# Nanobody mutants against a CdiI immunity protein

The target was a CdiI immunity protein domain-containing protein from Pseudomonadota.

Target sequence: MRNDPAYLASLGELATLKNAIGAWFHQDAYLDFASDEDVWDDMFAGHDSEARQLLMAQIAALLQRSDDAIVGLWNSQAHSHTFASGAEARHFFGSMLEYFYGRGHVA

Starting nanobody, numbered sequentially: DVQLQESGGGLVQAGGSLRLSCAASGSFRNFVVVGWWRQAPGKEREFVARIFVTGSIKLADSVKGRFTISIDSAENTLALQMNRLKPEDTAVYYCFAFYAKDYWGQGTQVTVSS

Predicted complex (target, then binder):
């Protein structure tokens, strides 16, 4: 199960992020949600305080990697859509991180 | 646990410049956000400037056009260049970083005399 410790361990590096992408960006995600921000709101609400902080830290870690590595993580987990370029994928993860930070912090 | 250490504070005349630095025990590139806050006597700590891991920068309105924030990757330091300083910039300046939790430096005093 998505929150099973054994399953999360099987995902290896960046497991919290991988699990969240797979769980929320499934093939029907945008039938259930009207926008990226609607998905992100539900994703944020679906994680407790500790998991939210870990999720943000793992997005930050991903953003330090190459465009190919970022697209590779997306392709391994997401089923909702593909990105036209690695730069587009990087922009998506960056926007998501800034959105989450704004939900949890004042400045 | 991450440790942050500020330096570069001091006394400066109004209109002058000062450069603050912050060193960390870990790479600044690993943080979600790094930045500077300040606290004047009798006031609450207030936001000054920050950099997201994306490179996105935000400055408080009161310092826009005067302060610049940057990361020196080679020395792994966070810098705050403060130009055209005013007496109201007098405060203790704190380095901060966020990665899973908030980390704060001990602060460095900046005093701007008129």
């Amino acid at each position: 199960m998505r929150n099973d410790p054994a399953y999360l361990a099987s995902l290896g590096e960046l497991a919290t992020l991988k699990n969240a992408i797979g769980a929320w960006f499934h093939q029907d995600a945008y039938l259930d949600f009207a926008s990226d921000e609607d998905v992100w709101d539900d994703m944020f609400a679906g994680h407790d305080s500790e998991a939210r902080q870990l999720l943000m830290a793992q997005i930050a870690a991903l953003l330090q990697r190459s465009d190919d590595a970022i697209v590779g993580l997306w392709n391994s987990q997401a089923h909702s859509h593909t990105f036209a370029s690695g730069a587009e994928a990087r922009h998506f993860f960056g926007s998501m991180l800034e959105y989450f930070y704004g939900r949890g912090h004042v400045a | 646990d991450v440790q942050l250490q500020e330096s570069g504070g001091g006394l400066v005349q109004a209109g002058g410049s000062l450069r603050l630095s912050c060193a960390a025990s870990g790479s600044f590139r690993n943080f979600v956000v790094v930045g500077w806050w300040r606290q004047a006597p009798g006031k609450e700590r207030e936001f000054v400037a920050r950099i997201f891991v994306t490179g996105s920068i935000k400055l408080a309105d009161s310092v826009k056009g005067r302060f610049t924030i940057s990361i020196d990757s080679a020395e792994n330091t966070l810098a705050l260049q403060m130009n055209r300083l005013k007496p109201e910039d007098t405060a203790v300046y704190y380095c901060f970083a966020f990665y899973a939790k908030d980390y704060w430096g001990q602060g460095t005093q900046v005093t701007v005399s008129s």

All structures and binding effects described here were computed, not measured.

## CDR1 and CDR3 along the Met56 helix

When V32T was introduced into the starting nanobody, predicted binding declined. The binder's Val32, in CDR1, had rested against the target's Met56, Ala60 and Leu97, whereas the mutant could not be placed reliably. Threonine is about the size of valine, so its hydroxyl probably suited this nonpolar patch poorly.

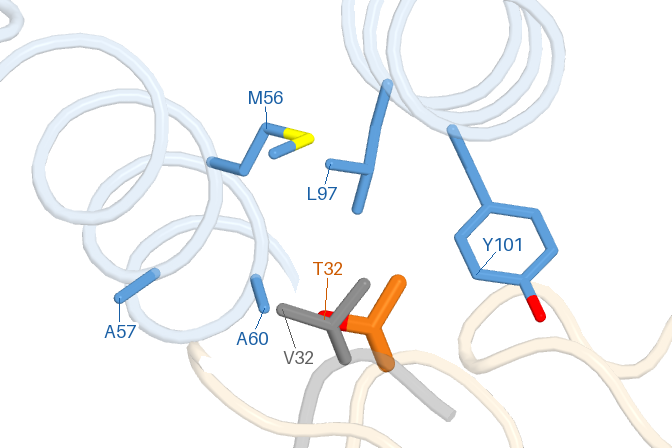
V32T near the target's Met56, Ala60 and Leu97, with the old side chain gray, the new one orange and target residues blue. Each close-up shows one of several predicted models, with close polar atoms joined by dashes; the text goes by what most predictions agree on, which may be fewer bonds.

Y99L appeared to improve predicted binding and became the running best. In CDR3, Tyr99 had leaned on the target's Ala57, but leucine made no consistent contact, and the binder's Val53 lost touch with the target's Ala60. These changes did not explain the gain.

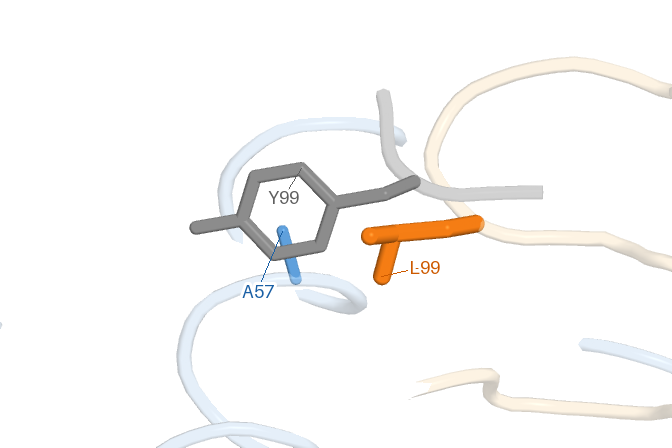
Y99L beside the target's Ala57.

## CDR2 and the CDR1 edge

What T54N produced in the model was much weaker binding. Thr54, in CDR2, had sat against the target's Gly94. Asparagine is more polar and lacks threonine's methyl group, but with no dependable structure for the mutant, the cause remained unclear.

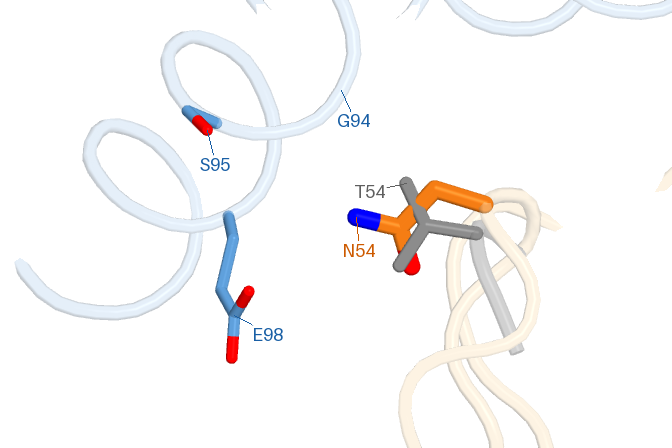
T54N near the target's Gly94, Ser95 and Glu98.

With F52Y, binding was predicted to be severely compromised. The CDR2 residue Phe52 had lain against the target's Leu97, Glu98 and Tyr101, and the mutant found no convincing orientation. The added hydroxyl may have lacked room or a hydrogen-bonding partner.

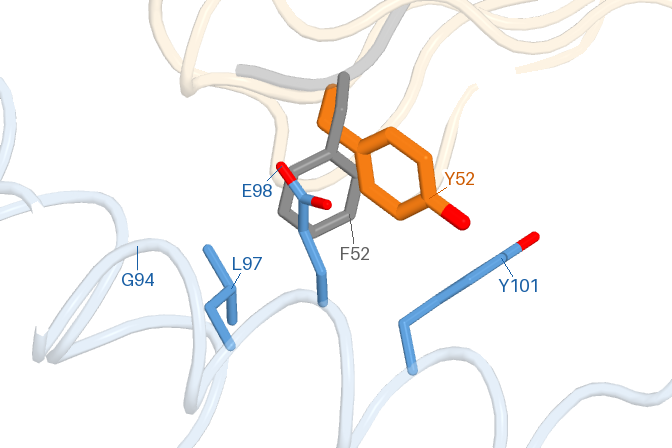
F52Y among the target's Gly94, Leu97, Glu98 and Tyr101.

Our model suggested that N30S left recognition about the same, and it was not kept. Asn30 in CDR1 had no lasting contact and serine only grazed the target's Gln64, consistent with a position at the rim.

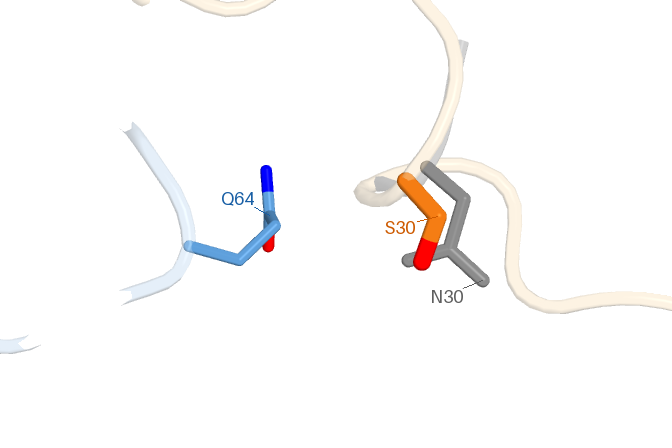
N30S beside the target's Gln64.

When F52L was introduced into the running best, computed binding declined. The smaller leucine kept the target's Glu98 and Tyr101 but no longer reached Leu97. Elsewhere, the binder's Val32 and Val53 gained packing and its Ser56 hydrogen-bonded to the target's Glu98. Against that, the binder's Arg50 lost its salt bridge to that glutamate, its Phe98 left the target's Tyr101, and its Asp102 lost a hydrogen bond to the target's His105. The losses apparently outweighed the gains.

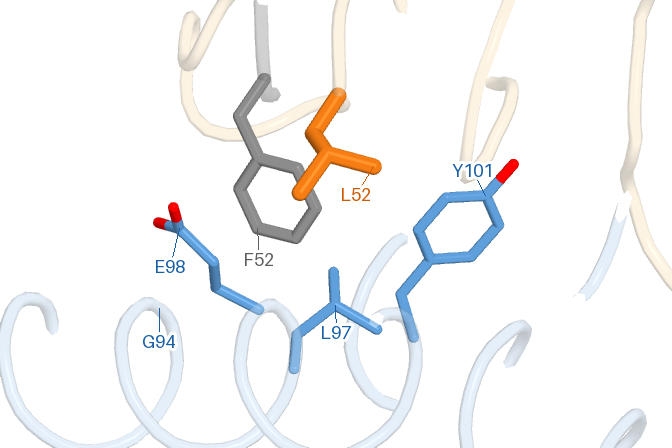
F52L facing the target's Leu97, Glu98 and Tyr101.

## CDR3 and the Gly94 contact

F98Y appeared to improve modelled binding and joined Y99L in the running best. Both rings at this CDR3 position nestled against the target's Met56, Tyr101 and His105, while the framework's Trp37 lost contact with the target's Val106. The hydroxyl may have suited the site's partly polar surroundings, although no new hydrogen bond showed this.

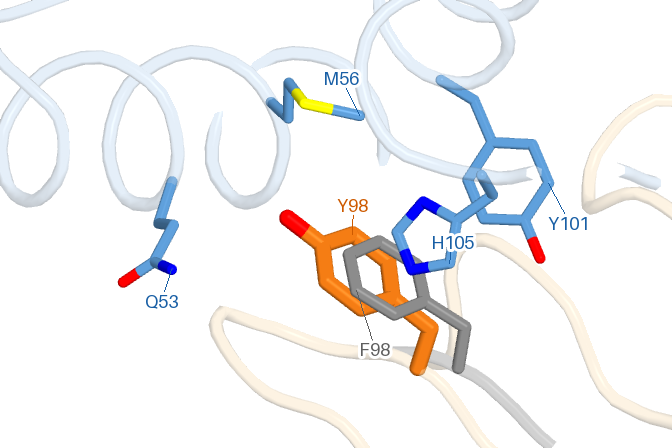
F98Y among the target's Gln53, Met56, Tyr101 and His105.

What F96W+Y98G+L99F+A100G produced was far weaker predicted binding, with no trustworthy complex. In CDR3, Phe96 had brushed the target's Tyr101 and His105, Leu99 had by now settled on its Ala57, and the backbone of Ala100 had hydrogen-bonded to its Gln53. Removing the binder's Tyr98 ring and loosening the loop with glycines were plausible causes, but no mutation was isolated.

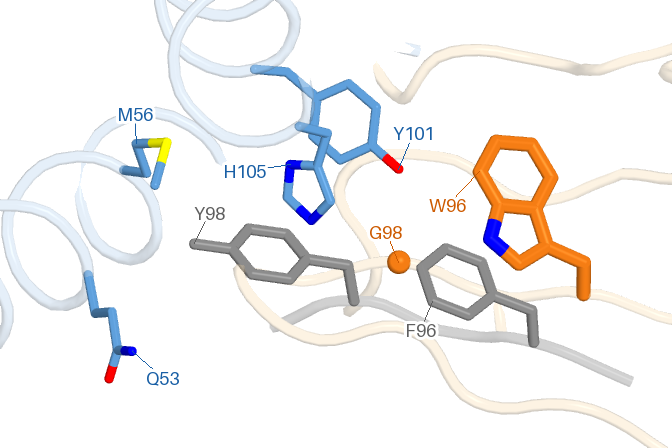
Y98G and F96W near the target's Met56, Tyr101 and His105.

If T54N were made in this Tyr98 background, binding would probably be badly compromised, according to the model. Threonine had again rested on the target's Gly94, and the asparagine mutant again had no reliable placement.

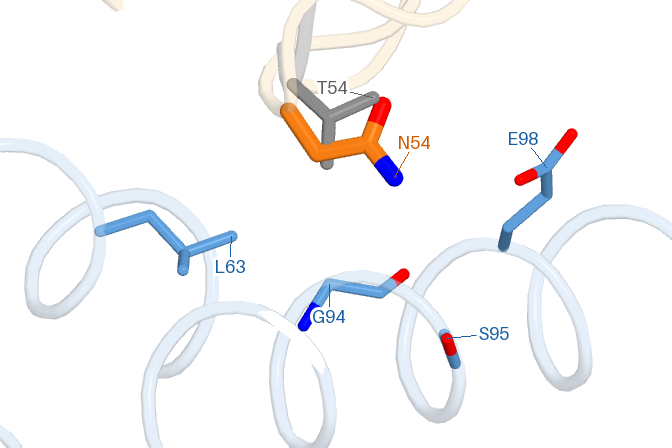
T54N near the target's Leu63, Gly94 and Glu98.

Our model suggested that D102P strongly hindered recognition. Asp102 in CDR3 had hydrogen-bonded to the target's His105, and the mutant gave no credible complex. Proline cannot make that side-chain bond and restricts the backbone, either of which could have mattered.

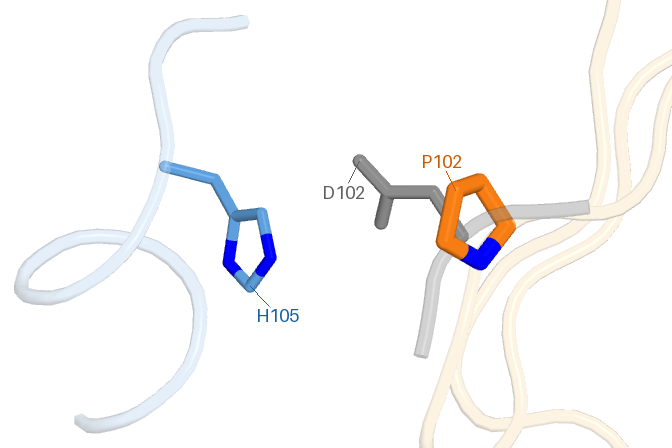
D102P beside the target's His105.

When A100L was introduced, predicted binding improved, and the mutation was carried forward. Alanine had offered a backbone hydrogen bond to the target's Gln53, whereas leucine spread over its Gln53, Leu54 and Ala57. Covering more of this helix with a nonpolar side chain probably helped. Meanwhile, the target's Glu98 exchanged its salt bridge with the binder's Arg50 for a hydrogen bond with Thr54 of CDR2.

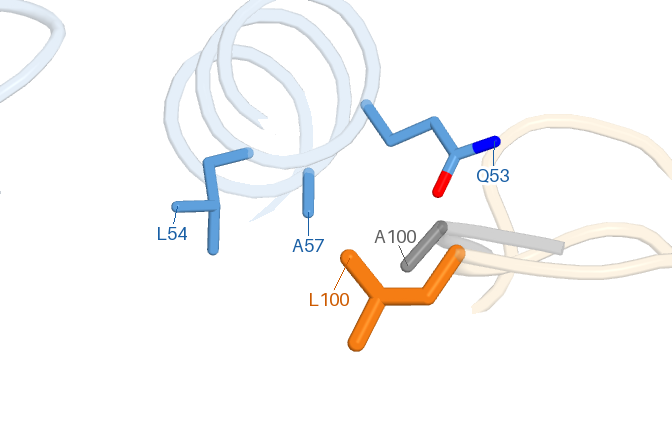
A100L against the target's Gln53, Leu54 and Ala57.

## CDR2 around Glu98

T54N appeared to impair predicted binding in the Leu100 background too, though less severely. Asparagine stayed against the target's Gly94 and hydrogen-bonded to its backbone, but gave up threonine's bond to the target's Glu98. That seemed an unfavorable trade.

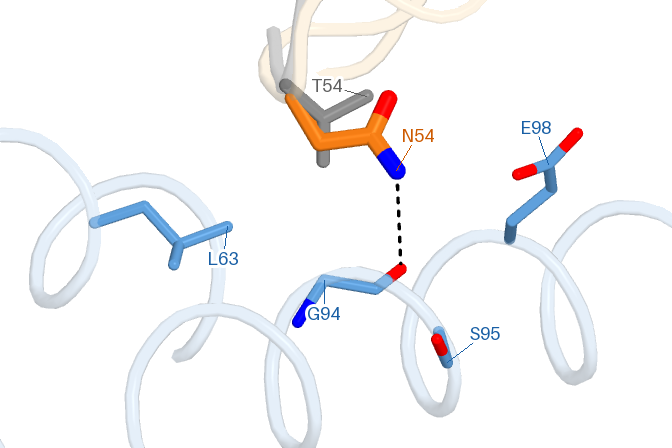
T54N facing the target's Gly94, Ser95 and Glu98.

What N30G+V33A+F52L+T54N produced was tighter computed binding, and all four entered the running best. The binder's Asn54 now hydrogen-bonded to both the Gly94 backbone and Glu98 of the target. Leu52 kept the phenylalanine's contacts with the target's Glu98 and Tyr101, Ala33 stayed on that tyrosine, and Gly30 skimmed the target's Ala60 and Gln64. The binder's Val32 gained the target's Met56 and Tyr101, while its Arg29 lost a backbone hydrogen bond to Gln64 of the target.

F52L and T54N had each fared worse alone. Smaller side chains perhaps let CDR1 and CDR2 settle together differently, but no single mutation could be credited.

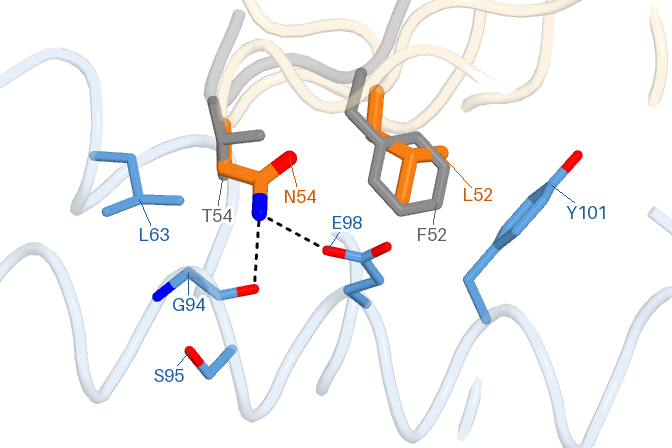
T54N and F52L near the target's Gly94, Glu98 and Tyr101.

If S56H were made, binding would be expected to stay roughly unchanged, and serine was retained. Both residues at this CDR2 position hydrogen-bonded to the target's Glu98. Histidine also pressed against it, to no evident benefit.

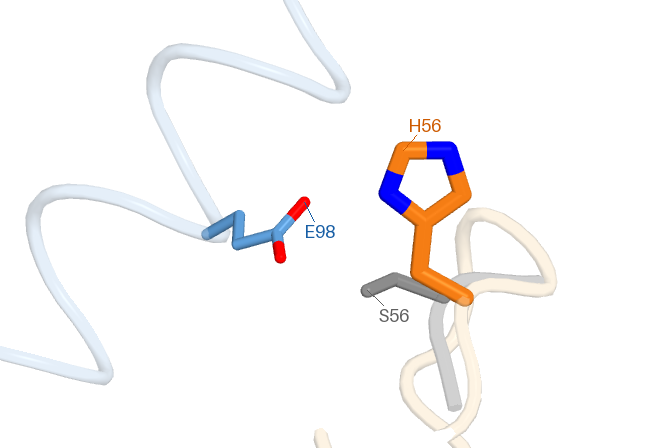
S56H beside the target's Glu98.

Our model suggested that N54G+S56D+K58I+L99F greatly hindered recognition, leaving no dependable structure. Glycine removed the binder's Asn54 side chain and its hydrogen bonds, while aspartate put a negative charge where Ser56 had bonded to the target's Glu98, so repulsion was plausible. The binder's Lys58 had only brushed the target's Val106 and Ala107, and its Leu99 had rested on the target's Ala57. The individual effects could not be separated.

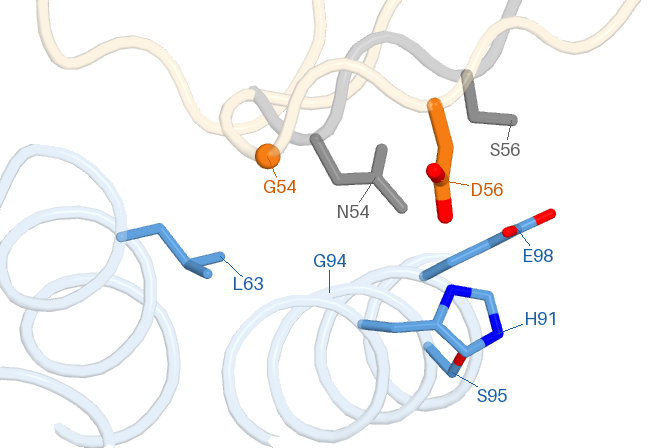
N54G and S56D near the target's Gly94, Ser95 and Glu98.

## Across the Tyr101 face

When L52F+N54T+Y98F+L100A restored four starting residues, predicted binding declined sharply. The binder's Phe98 kept the tyrosine's contacts and its Phe52 reached the target's Leu97, but Thr54 made neither of asparagine's hydrogen bonds and Ala100 hardly touched the target's Gln53. The binder's Val32, Val53 and Ser56 also lost contacts. Recovering the bonds from its Arg50 to the target's Glu98 and from its Asp102 to the target's His105 apparently did not compensate.

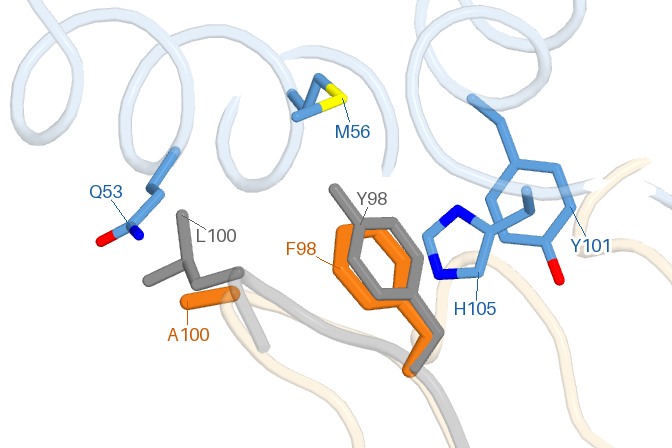
Y98F and L100A near the target's Gln53, Met56, Tyr101 and His105, with the old binder laid onto the new pose.

R29Y+A33V+S56R+Y98H appeared to impair modelled binding greatly. The binder's His98 hydrogen-bonded to the target's Gln53 but abandoned its Met56, Tyr101 and His105. Tyr29 met the target's Gln64 more lightly than arginine had, and Val33 stayed on the target's Tyr101. The binder's Val32 lost the target's Leu97 and Tyr101, and its Arg50 lost a hydrogen bond to the backbone of the target's Ala107. A new salt bridge from Arg56 to the target's Glu98 seemingly could not offset these losses, though no mutation was tested separately.

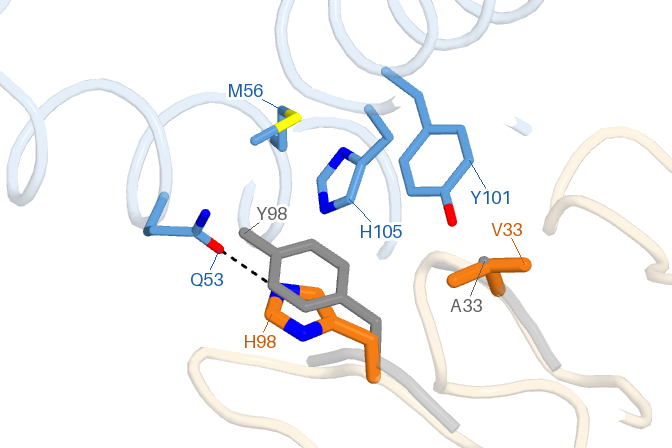
Y98H and A33V near the target's Gln53, Met56, Tyr101 and His105.

## The complete interface

The best design overall carried N30G+V33A+F52L+T54N+F98Y+Y99L+A100L. It was predicted to bind far better than the starting nanobody, with a confidently modelled interface.

Its sequence: DVQLQESGGGLVQAGGSLRLSCAASGSFRGFVAVGWWRQAPGKEREFVARILVNGSIKLADSVKGRFTISIDSAENTLALQMNRLKPEDTAVYYCFAYLLKDYWGQGTQVTVSS

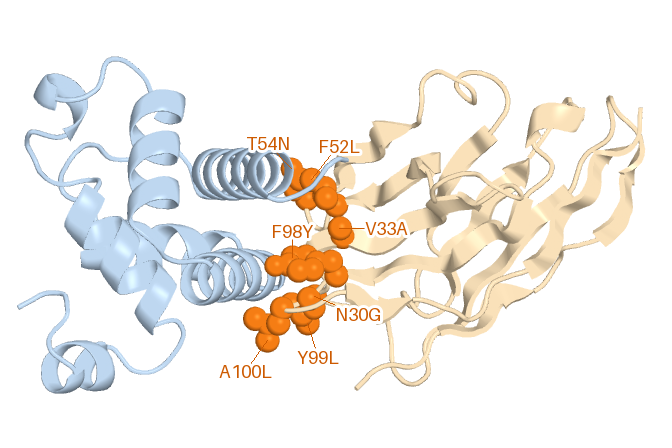
The whole final complex, with the target pale blue, the binder pale orange and side chains that differ from the start as orange spheres.

The predictions favored nonpolar cover of the target's helices: Val32 on Met56, Leu97 and Tyr101, Val53 on Ala60 and Leu97, and a large aromatic at binder position 98, preferably tyrosine, on Met56, Tyr101 and His105. They also favored leucines at binder positions 99 and 100, over the target's Gln53, Leu54 and Ala57.

Around the target's Gly94 and Glu98, the favored design used neutral hydrogen-bond donors, Asn54 and Ser56, and a salt bridge to Glu98 was not required. The binder's Leu52 and Asn54 were favored only when introduced together with Gly30 and Ala33; as single changes, they lost to phenylalanine and threonine.

The predictions argued against threonine at binder position 32, tyrosine at 52 and proline at 102. Less certainly, because these came only in combinations, they also argued against glycine or histidine at binder position 98 and an acidic side chain facing the target's Glu98.